The site on KaiA, a cyanobacterial circadian clock protein, poses a problem of mixed chemistry. Its helices and loops place oily side chains beside acidic and basic ones, so a binder has to cover hydrophobic surface without stranding the neighbouring charges away from water.

The target sequence is: MTRADQRALLQQLKLDYRQILISYFIPDTASPEKIDKFINALFCASIPVPQIIEMHMELIDEFSTQLKLEGRSDETLLDYRLTLIDILAHLCELYRRSLPR

The binder is a nanobody that starts as: QVQLVESGGGLVQPGGSLRLSCVASGFTLSTSINIVIGWFRQAPGKEREGLSRIYLEYEDLTSYSDSVKGRFTISRDNAKNTVYLQMNSLKPEDTAVYYCARGSVLARKVGEFQYWGQGTQVTVSS

This is the structural model for those sequences.
Amino acid sequence: MTRADQRALLQQLKLDYRQILISYFIPDTASPEKIDKFINALFCASIPVPQIIEMHMELIDEFSTQLKLEGRSDETLLDYRLTLIDILAHLCELYRRSLPR
Amino acid sequence: QVQLVESGGGLVQPGGSLRLSCVASGFTLSTSINIVIGWFRQAPGKEREGLSRIYLEYEDLTSYSDSVKGRFTISRDNAKNTVYLQMNSLKPEDTAVYYCARGSVLARKVGEFQYWGQGTQVTVSS
């Protein structure tokens, strides 16, 4: 995979994760299939967990900036830690299952 | 200046259908990200309630309240800069003034939507 291909993959993953975050707490918008697809993409591309956390923190910072421009509290952004925990837990289980005995 | 104008309301019999339009001006649906367009309604003596939302992202996301899920469909037409609400299987309790509104993608409650249309009346009566 070229550097341009790697950059494009990470960009697409960030866009996918952004939509997962936006939709997580909205009724009938959350998609277990979209979350599953995202987790499998992280696993198949061997994305390091620190990069996943960095991606999350960048998006939270972007959301916080937008809320401040609107004059709104960013307290609710802490709830998105539940989304991150869910993704990391499932990813961890995929790695556990892939380990040789 | 951001403006939203609803149209397509009217009188319809129970079980009928209507399609509401929300024409946007002052911004372009096809190039917008980080915003949500929502449909709301307010019946006499009741609080304004959310019905459906379309999140303008790289891929559109949609959501529906339980009261309209399966009967109403939100969509958009970028060429006409318009968001639609297709309302099927209408009931007398759907009688209300219907509004479209714009907020950021982080808008959750009615009061967090910044731009509102003037509304269009929908009456479902036998």

All structures and changes in binding here come from computation, not measurement. Residues are numbered sequentially along each chain, without an antibody numbering scheme. Each variant is made from the best design so far, called the parent, and substitutions are always in the binder.

## Y58K

Is the Y58K variant predicted to bind KaiA more strongly? No, it appears to bind more weakly. In the parent, this CDR2 tyrosine rests against target L15, while the lysine variant has no reliable placement. Lysine may be a poor replacement for a ring beside leucine.

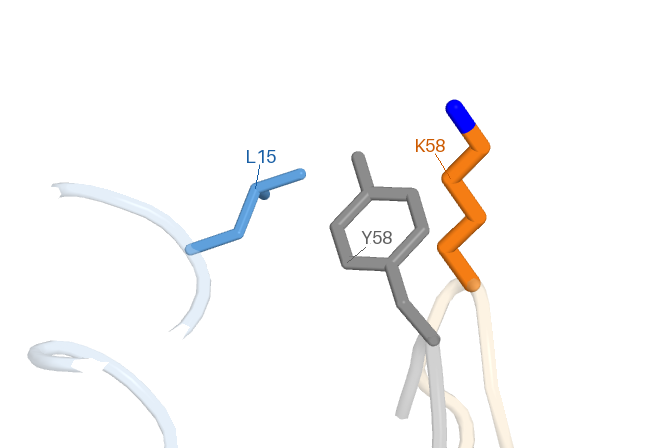
Y58K is shown beside target L15, with the old side chain gray, the new one orange and the target residue blue. Dashes in these pictures mark polar contacts in a single prediction; a bond that most other predictions lack is treated as absent in the text.

## E57D

Is predicted binding worse or better with E57D? Worse. Binder E57 forms a salt bridge with target R18 and lies against Q19 and I22. Aspartate keeps the charge but is one carbon shorter, so it may lack the reach, though the model settles on no structure that could confirm this.

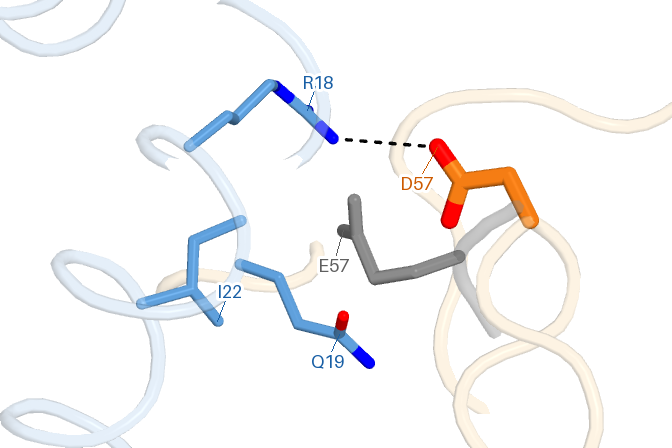
E57D is shown with target R18, Q19 and I22.

## Y55F+E57V+S104R

What does Y55F+E57V+S104R do to complex formation? It is predicted to disfavour it. In the parent, Y55 covers target I22 and I26, E57 pairs with target R18, and S104 hydrogen-bonds to target E70. The variant loses hydroxyls and an acid while gaining a bulky cation. Its pose is uncertain, and no single substitution can be blamed.

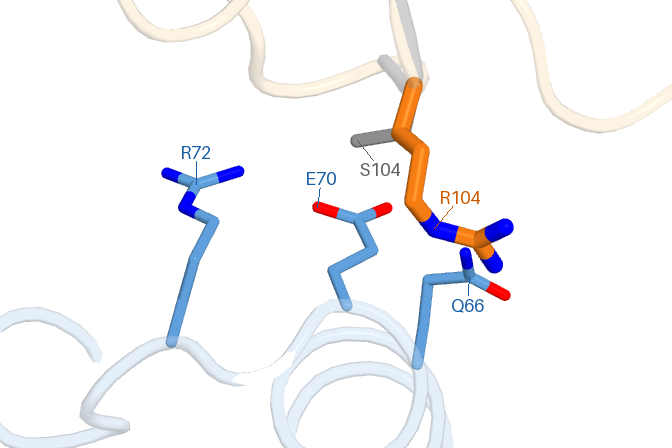
S104R is laid onto the parent's pose beside target Q66, E70 and R72.

## E112Y

Should E112Y go into affinity maturation? No; it is predicted to undermine binding. E112, in CDR3, lies along target R72 and forms a salt bridge with it. Tyrosine can stack on arginine but lacks the opposite charge, which may be why no convincing complex emerges.

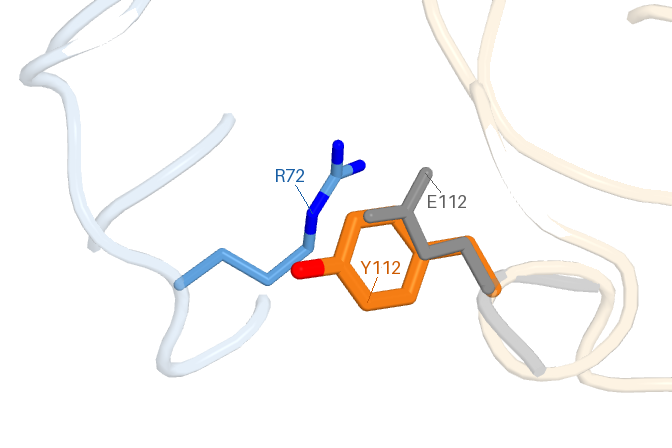
E112Y is laid onto the parent's pose beside target R72.

## L61F+L106F+R108E

Is L61F+L106F+R108E predicted to bind more strongly? No, more weakly. The parent's L61 touches target Q19, its L106 nestles against target F63 and L67, and its R108 meets target I26 and hydrogen-bonds to Y80. Bulkier rings or the reversed charge could each be responsible, and there is no dependable pose to inspect.

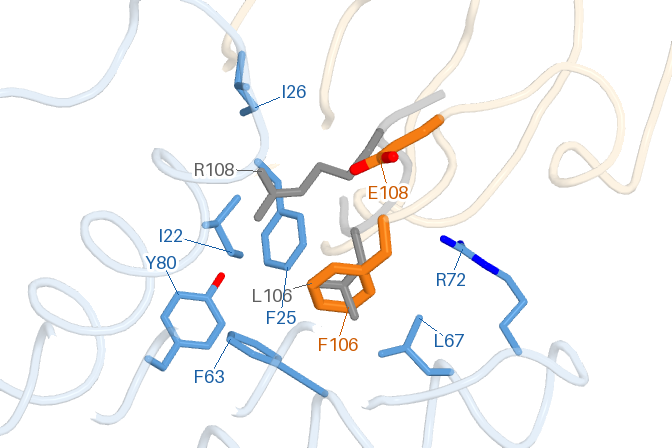
L106F and R108E are shown with target residues including I26, F63, L67 and Y80.

## A107E+R108K

Is modelled binding worse or better with A107E+R108K? Worse, and the binding mode is unresolved. Binder A107 only grazes target R72, and an acid there brings no evident rescue. Lysine keeps the charge of binder R108 but may not reproduce its hydrogen bond to target Y80. Either substitution could carry the cost.

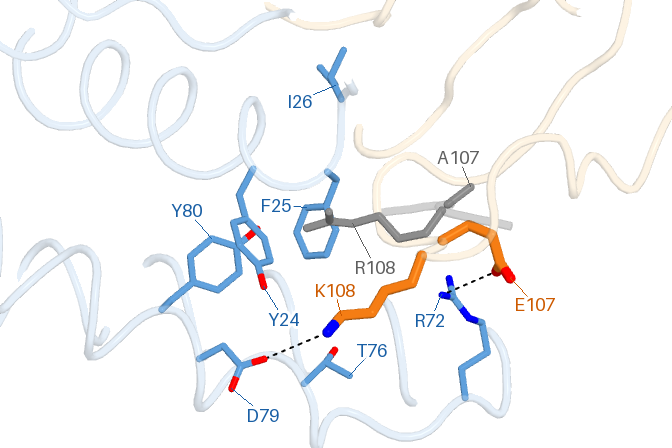
A107E and R108K are shown with target residues including I26, R72 and Y80.

## V105E

How does V105E affect complex formation? It is predicted to favour it, and this variant becomes the parent. In CDR3, valine packs against target I22. Glutamate keeps that contact and adds a salt bridge to target R18, probably suiting the spot because it has both a hydrocarbon stem and a charged tip.

The neighbours also shift. Binder N34 moves its hydrogen bond from target R18 to Q66, binder Y58 leaves target L15 to touch Q19 and hydrogen-bond to R18, and binder E57 loses target I22.

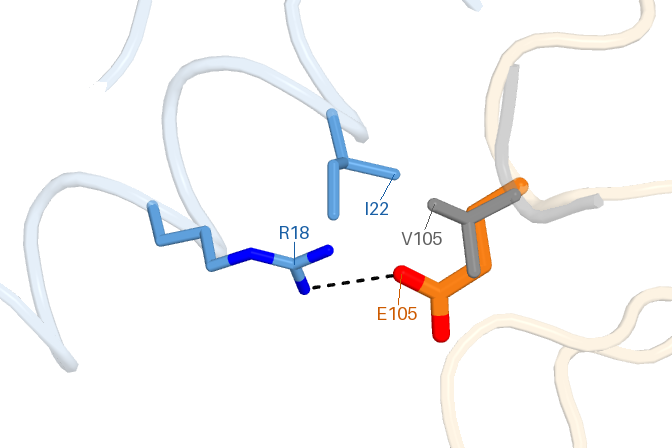
V105E is shown with target R18 and I22.

## L106M

Should L106M be carried forward? No; it is predicted to undermine binding severely. Binder L106 fits against target F63, Q66 and L67 and makes a backbone hydrogen bond to R72. Methionine is also hydrophobic, yet yields no trustworthy pose, suggesting that leucine's branched shape matters.

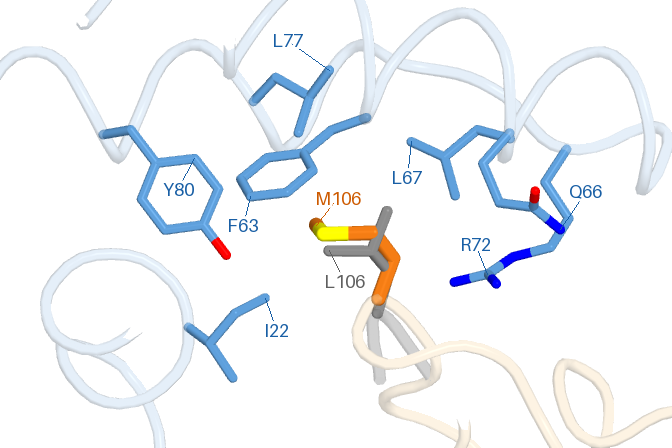
L106M is shown with target residues including F63, Q66, L67 and R72.

## S104K+Q114R

Is S104K+Q114R predicted to bind more strongly? No, far more weakly. Binder S104 hydrogen-bonds to target E70, which binder Q114 only brushes. Positive charges near an acid look attractive, but the model cannot place this variant with confidence. The long side chains may not fit.

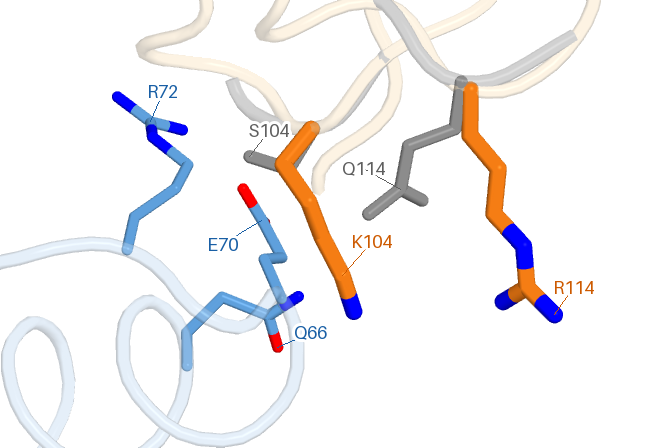
S104K and Q114R are laid onto the parent's pose near target Q66, E70 and R72.

## K109R

Is computed binding worse or better with K109R? Worse. Neither lysine nor arginine at this CDR3 position keeps a lasting contact with KaiA, so the contacts do not explain the result.

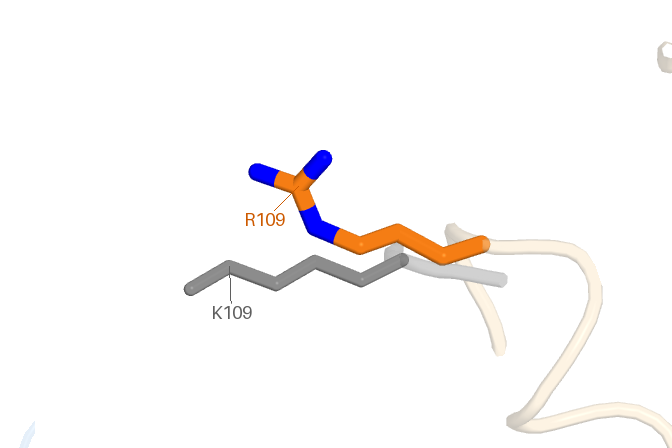
K109R is shown with no target residue near enough to draw.

## S104R

What does S104R alone do to complex formation? It is predicted to disfavour it heavily. The serine that hydrogen-bonds to target E70 is gone, and no clear pose remains. Here the substitution is isolated, supporting the inference that small size matters more at this position than complementary charge.

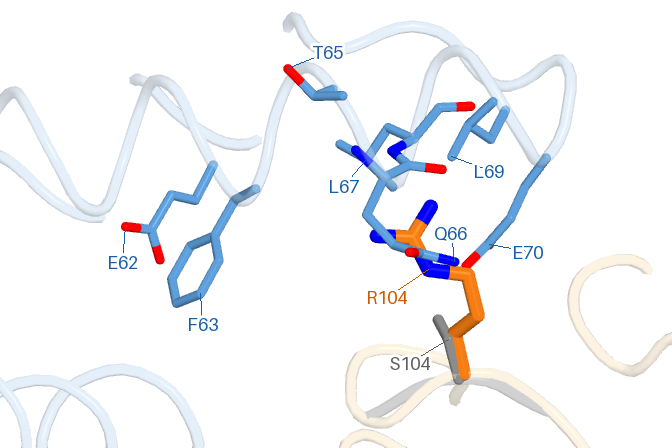
S104R is laid onto the parent's pose among target residues including Q66, L67 and E70.

## I35V+I37F

Should I35V+I37F go into affinity maturation? Yes; it is predicted to boost binding, and both substitutions join the parent. Neither CDR1 position touches KaiA steadily, before or after. Elsewhere, binder S63 gains a hydrogen bond to the backbone of target P27, while binder N34 loses its bond to target Q66 and binder E57 its salt bridge to target R18. Repacking within the nanobody may shift its loops, but the contacts alone do not explain the gain.

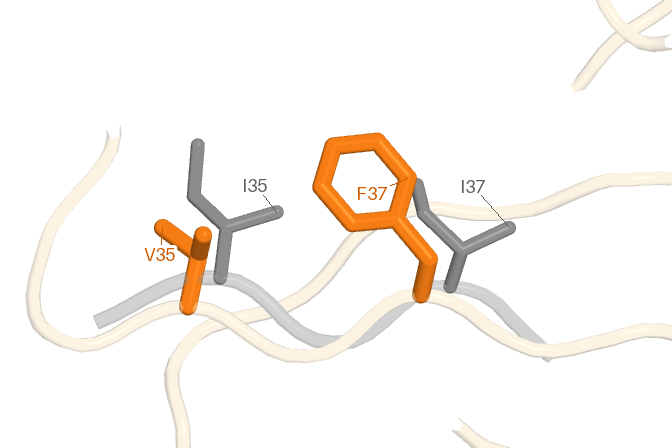
I35V and I37F are shown with no target residue close enough to draw.

## E105A+V110A+Q114A

Is E105A+V110A+Q114A predicted to bind more strongly? No, far more weakly, with no well-defined complex. Alanine cannot make binder E105's salt bridge to target R18 and offers less surface to I22. That is the likeliest cause, since binder V110 and Q114 have little contact with KaiA, but their effects are not separated.

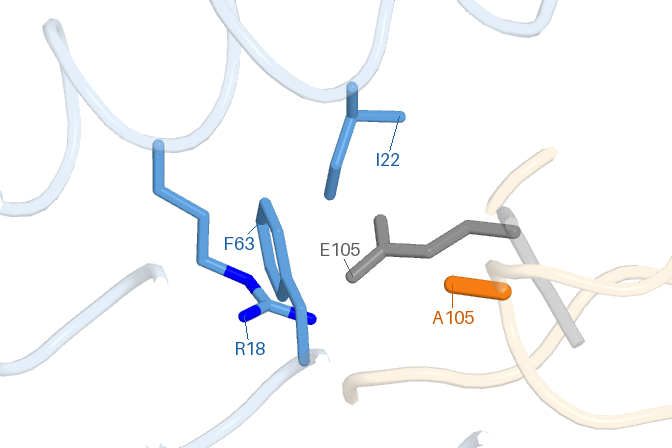
E105A is shown with target R18, I22 and F63.

## R108Y

Is predicted binding worse or better with R108Y? Worse. Tyrosine trades arginine's hydrogen bond to target Y80 for packing against I26 and P27. Binder E105 gains packing against target R18, but binder S63 loses its bond to target P27. The added packing apparently does not repay the lost polar interactions.

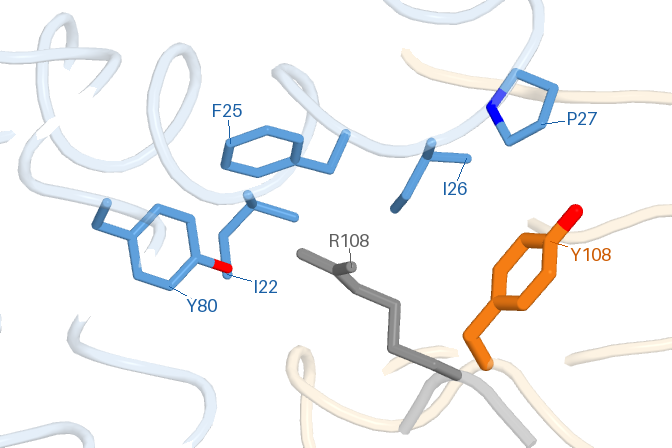
R108Y is shown with target residues including I26, P27 and Y80.

## S104T+E112F

How does S104T+E112F affect complex formation? It is predicted to disfavour it strongly, leaving the pose in doubt. Threonine adds a methyl where binder S104 sits against target Q66 and bonds to E70. Phenylalanine removes the charge that pairs binder E112 with target R72. Both crowding and the missing salt bridge are plausible causes.

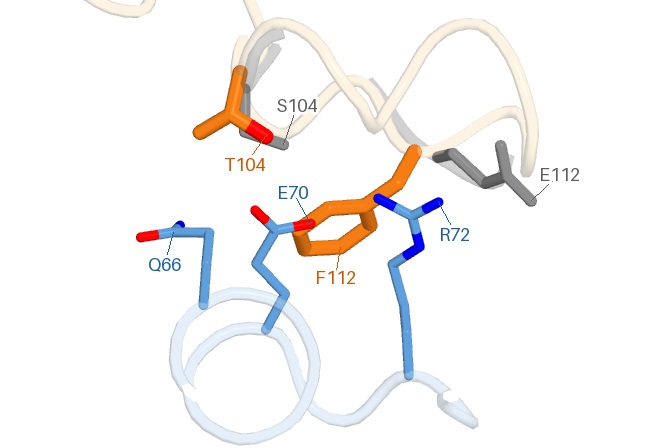
S104T and E112F are laid onto the parent's pose near target Q66, E70 and R72.

## Y58G+R108L

Should Y58G+R108L be kept? No; predicted binding falls sharply. Glycine gives up binder Y58's packing against target Q19 and I22, while leucine loses the hydrogen bond to target Y80 and merely skims I26. Binder S63 also loses target P27. New backbone hydrogen bonds from binder E57 and E59 to target Q19 do not appear to compensate.

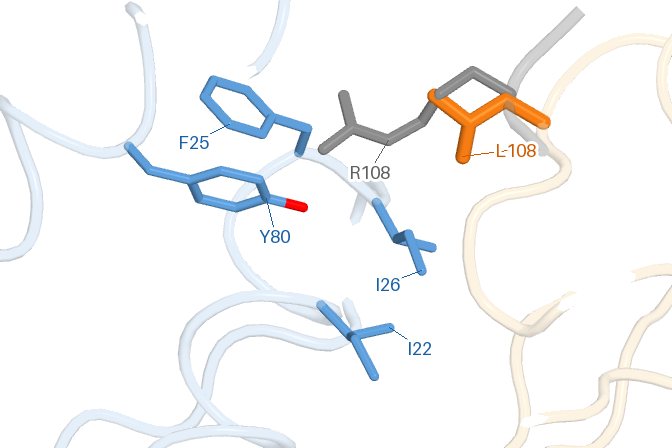
R108L is shown with target I22, F25, I26 and Y80.

## E57I+Y58Q+E112D

Is E57I+Y58Q+E112D predicted to bind more strongly? Yes, and all three substitutions are kept. The parent's E57 no longer has a steady partner, whereas isoleucine packs against target Q19 and I22, the surface binder Y58 covers in the parent. Glutamine at 58 instead hydrogen-bonds to target Q12 and D16 and rests on L15, as suits an amide that can both donate and accept. Binder D112 preserves the packing and salt bridge with target R72.

Nearby, binder E59 gains a backbone hydrogen bond to target Q19 and a salt bridge to K34, and binder L61 meets target S23, although binder S63 loses target P27. The gain may reflect a better division of work across CDR2, but belongs to the combination.

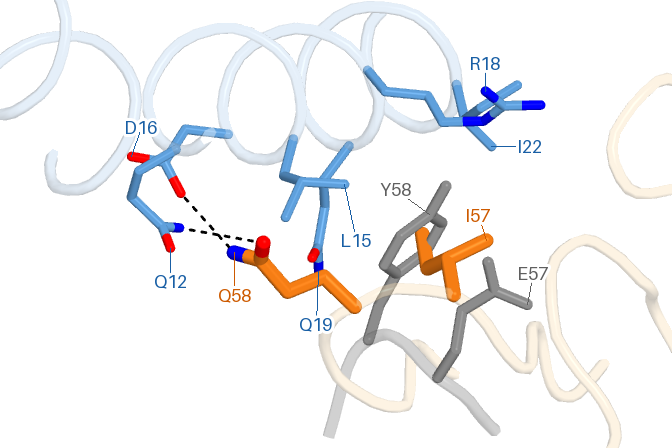
E57I and Y58Q are shown with target Q12, L15, D16, R18, Q19 and I22.

## What KaiA asks of a binder

The best design carries I35V+I37F+E57I+Y58Q+V105E+E112D. It is predicted to bind far better than the starting nanobody, with moderate confidence in its modelled interface.

Its sequence is: QVQLVESGGGLVQPGGSLRLSCVASGFTLSTSINVVFGWFRQAPGKEREGLSRIYLIQEDLTSYSDSVKGRFTISRDNAKNTVYLQMNSLKPEDTAVYYCARGSELARKVGDFQYWGQGTQVTVSS

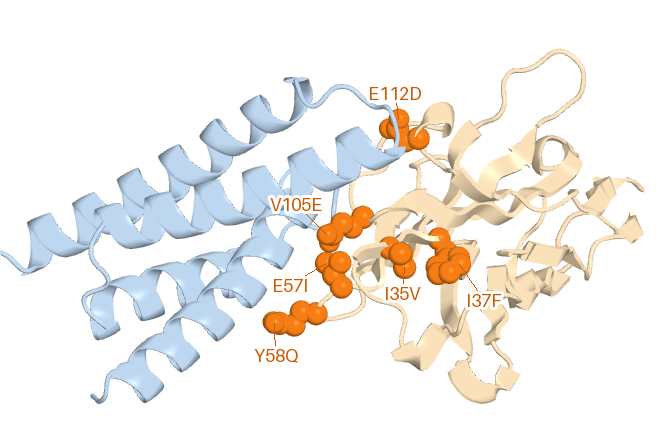
The whole complex shows KaiA in pale blue and the binder in pale orange, with side chains that differ from the start as orange spheres.

In CDR3, the predictions favour a small serine at 104 for target E70, glutamate at 105 for target R18 and I22, leucine at 106 against target F63 and L67, arginine at 108 for target Y80, and an acid at 112 for target R72.

In CDR2, they favour hydrophobic cover for target I22 from binder Y55 and I57, alongside a neutral amide at 58 and an acid at 59. Framework K69 adds a salt bridge to target D28, and the binder's V35 and F37 are favoured as a pair without steady contact.

The predictions argue against long cations at 104, aromatic rings in place of the acid at 112, and replacing binder L106 or R108. Even conservative substitutions can cost predicted binding here, so a side chain's length and shape deserve as much attention as its charge.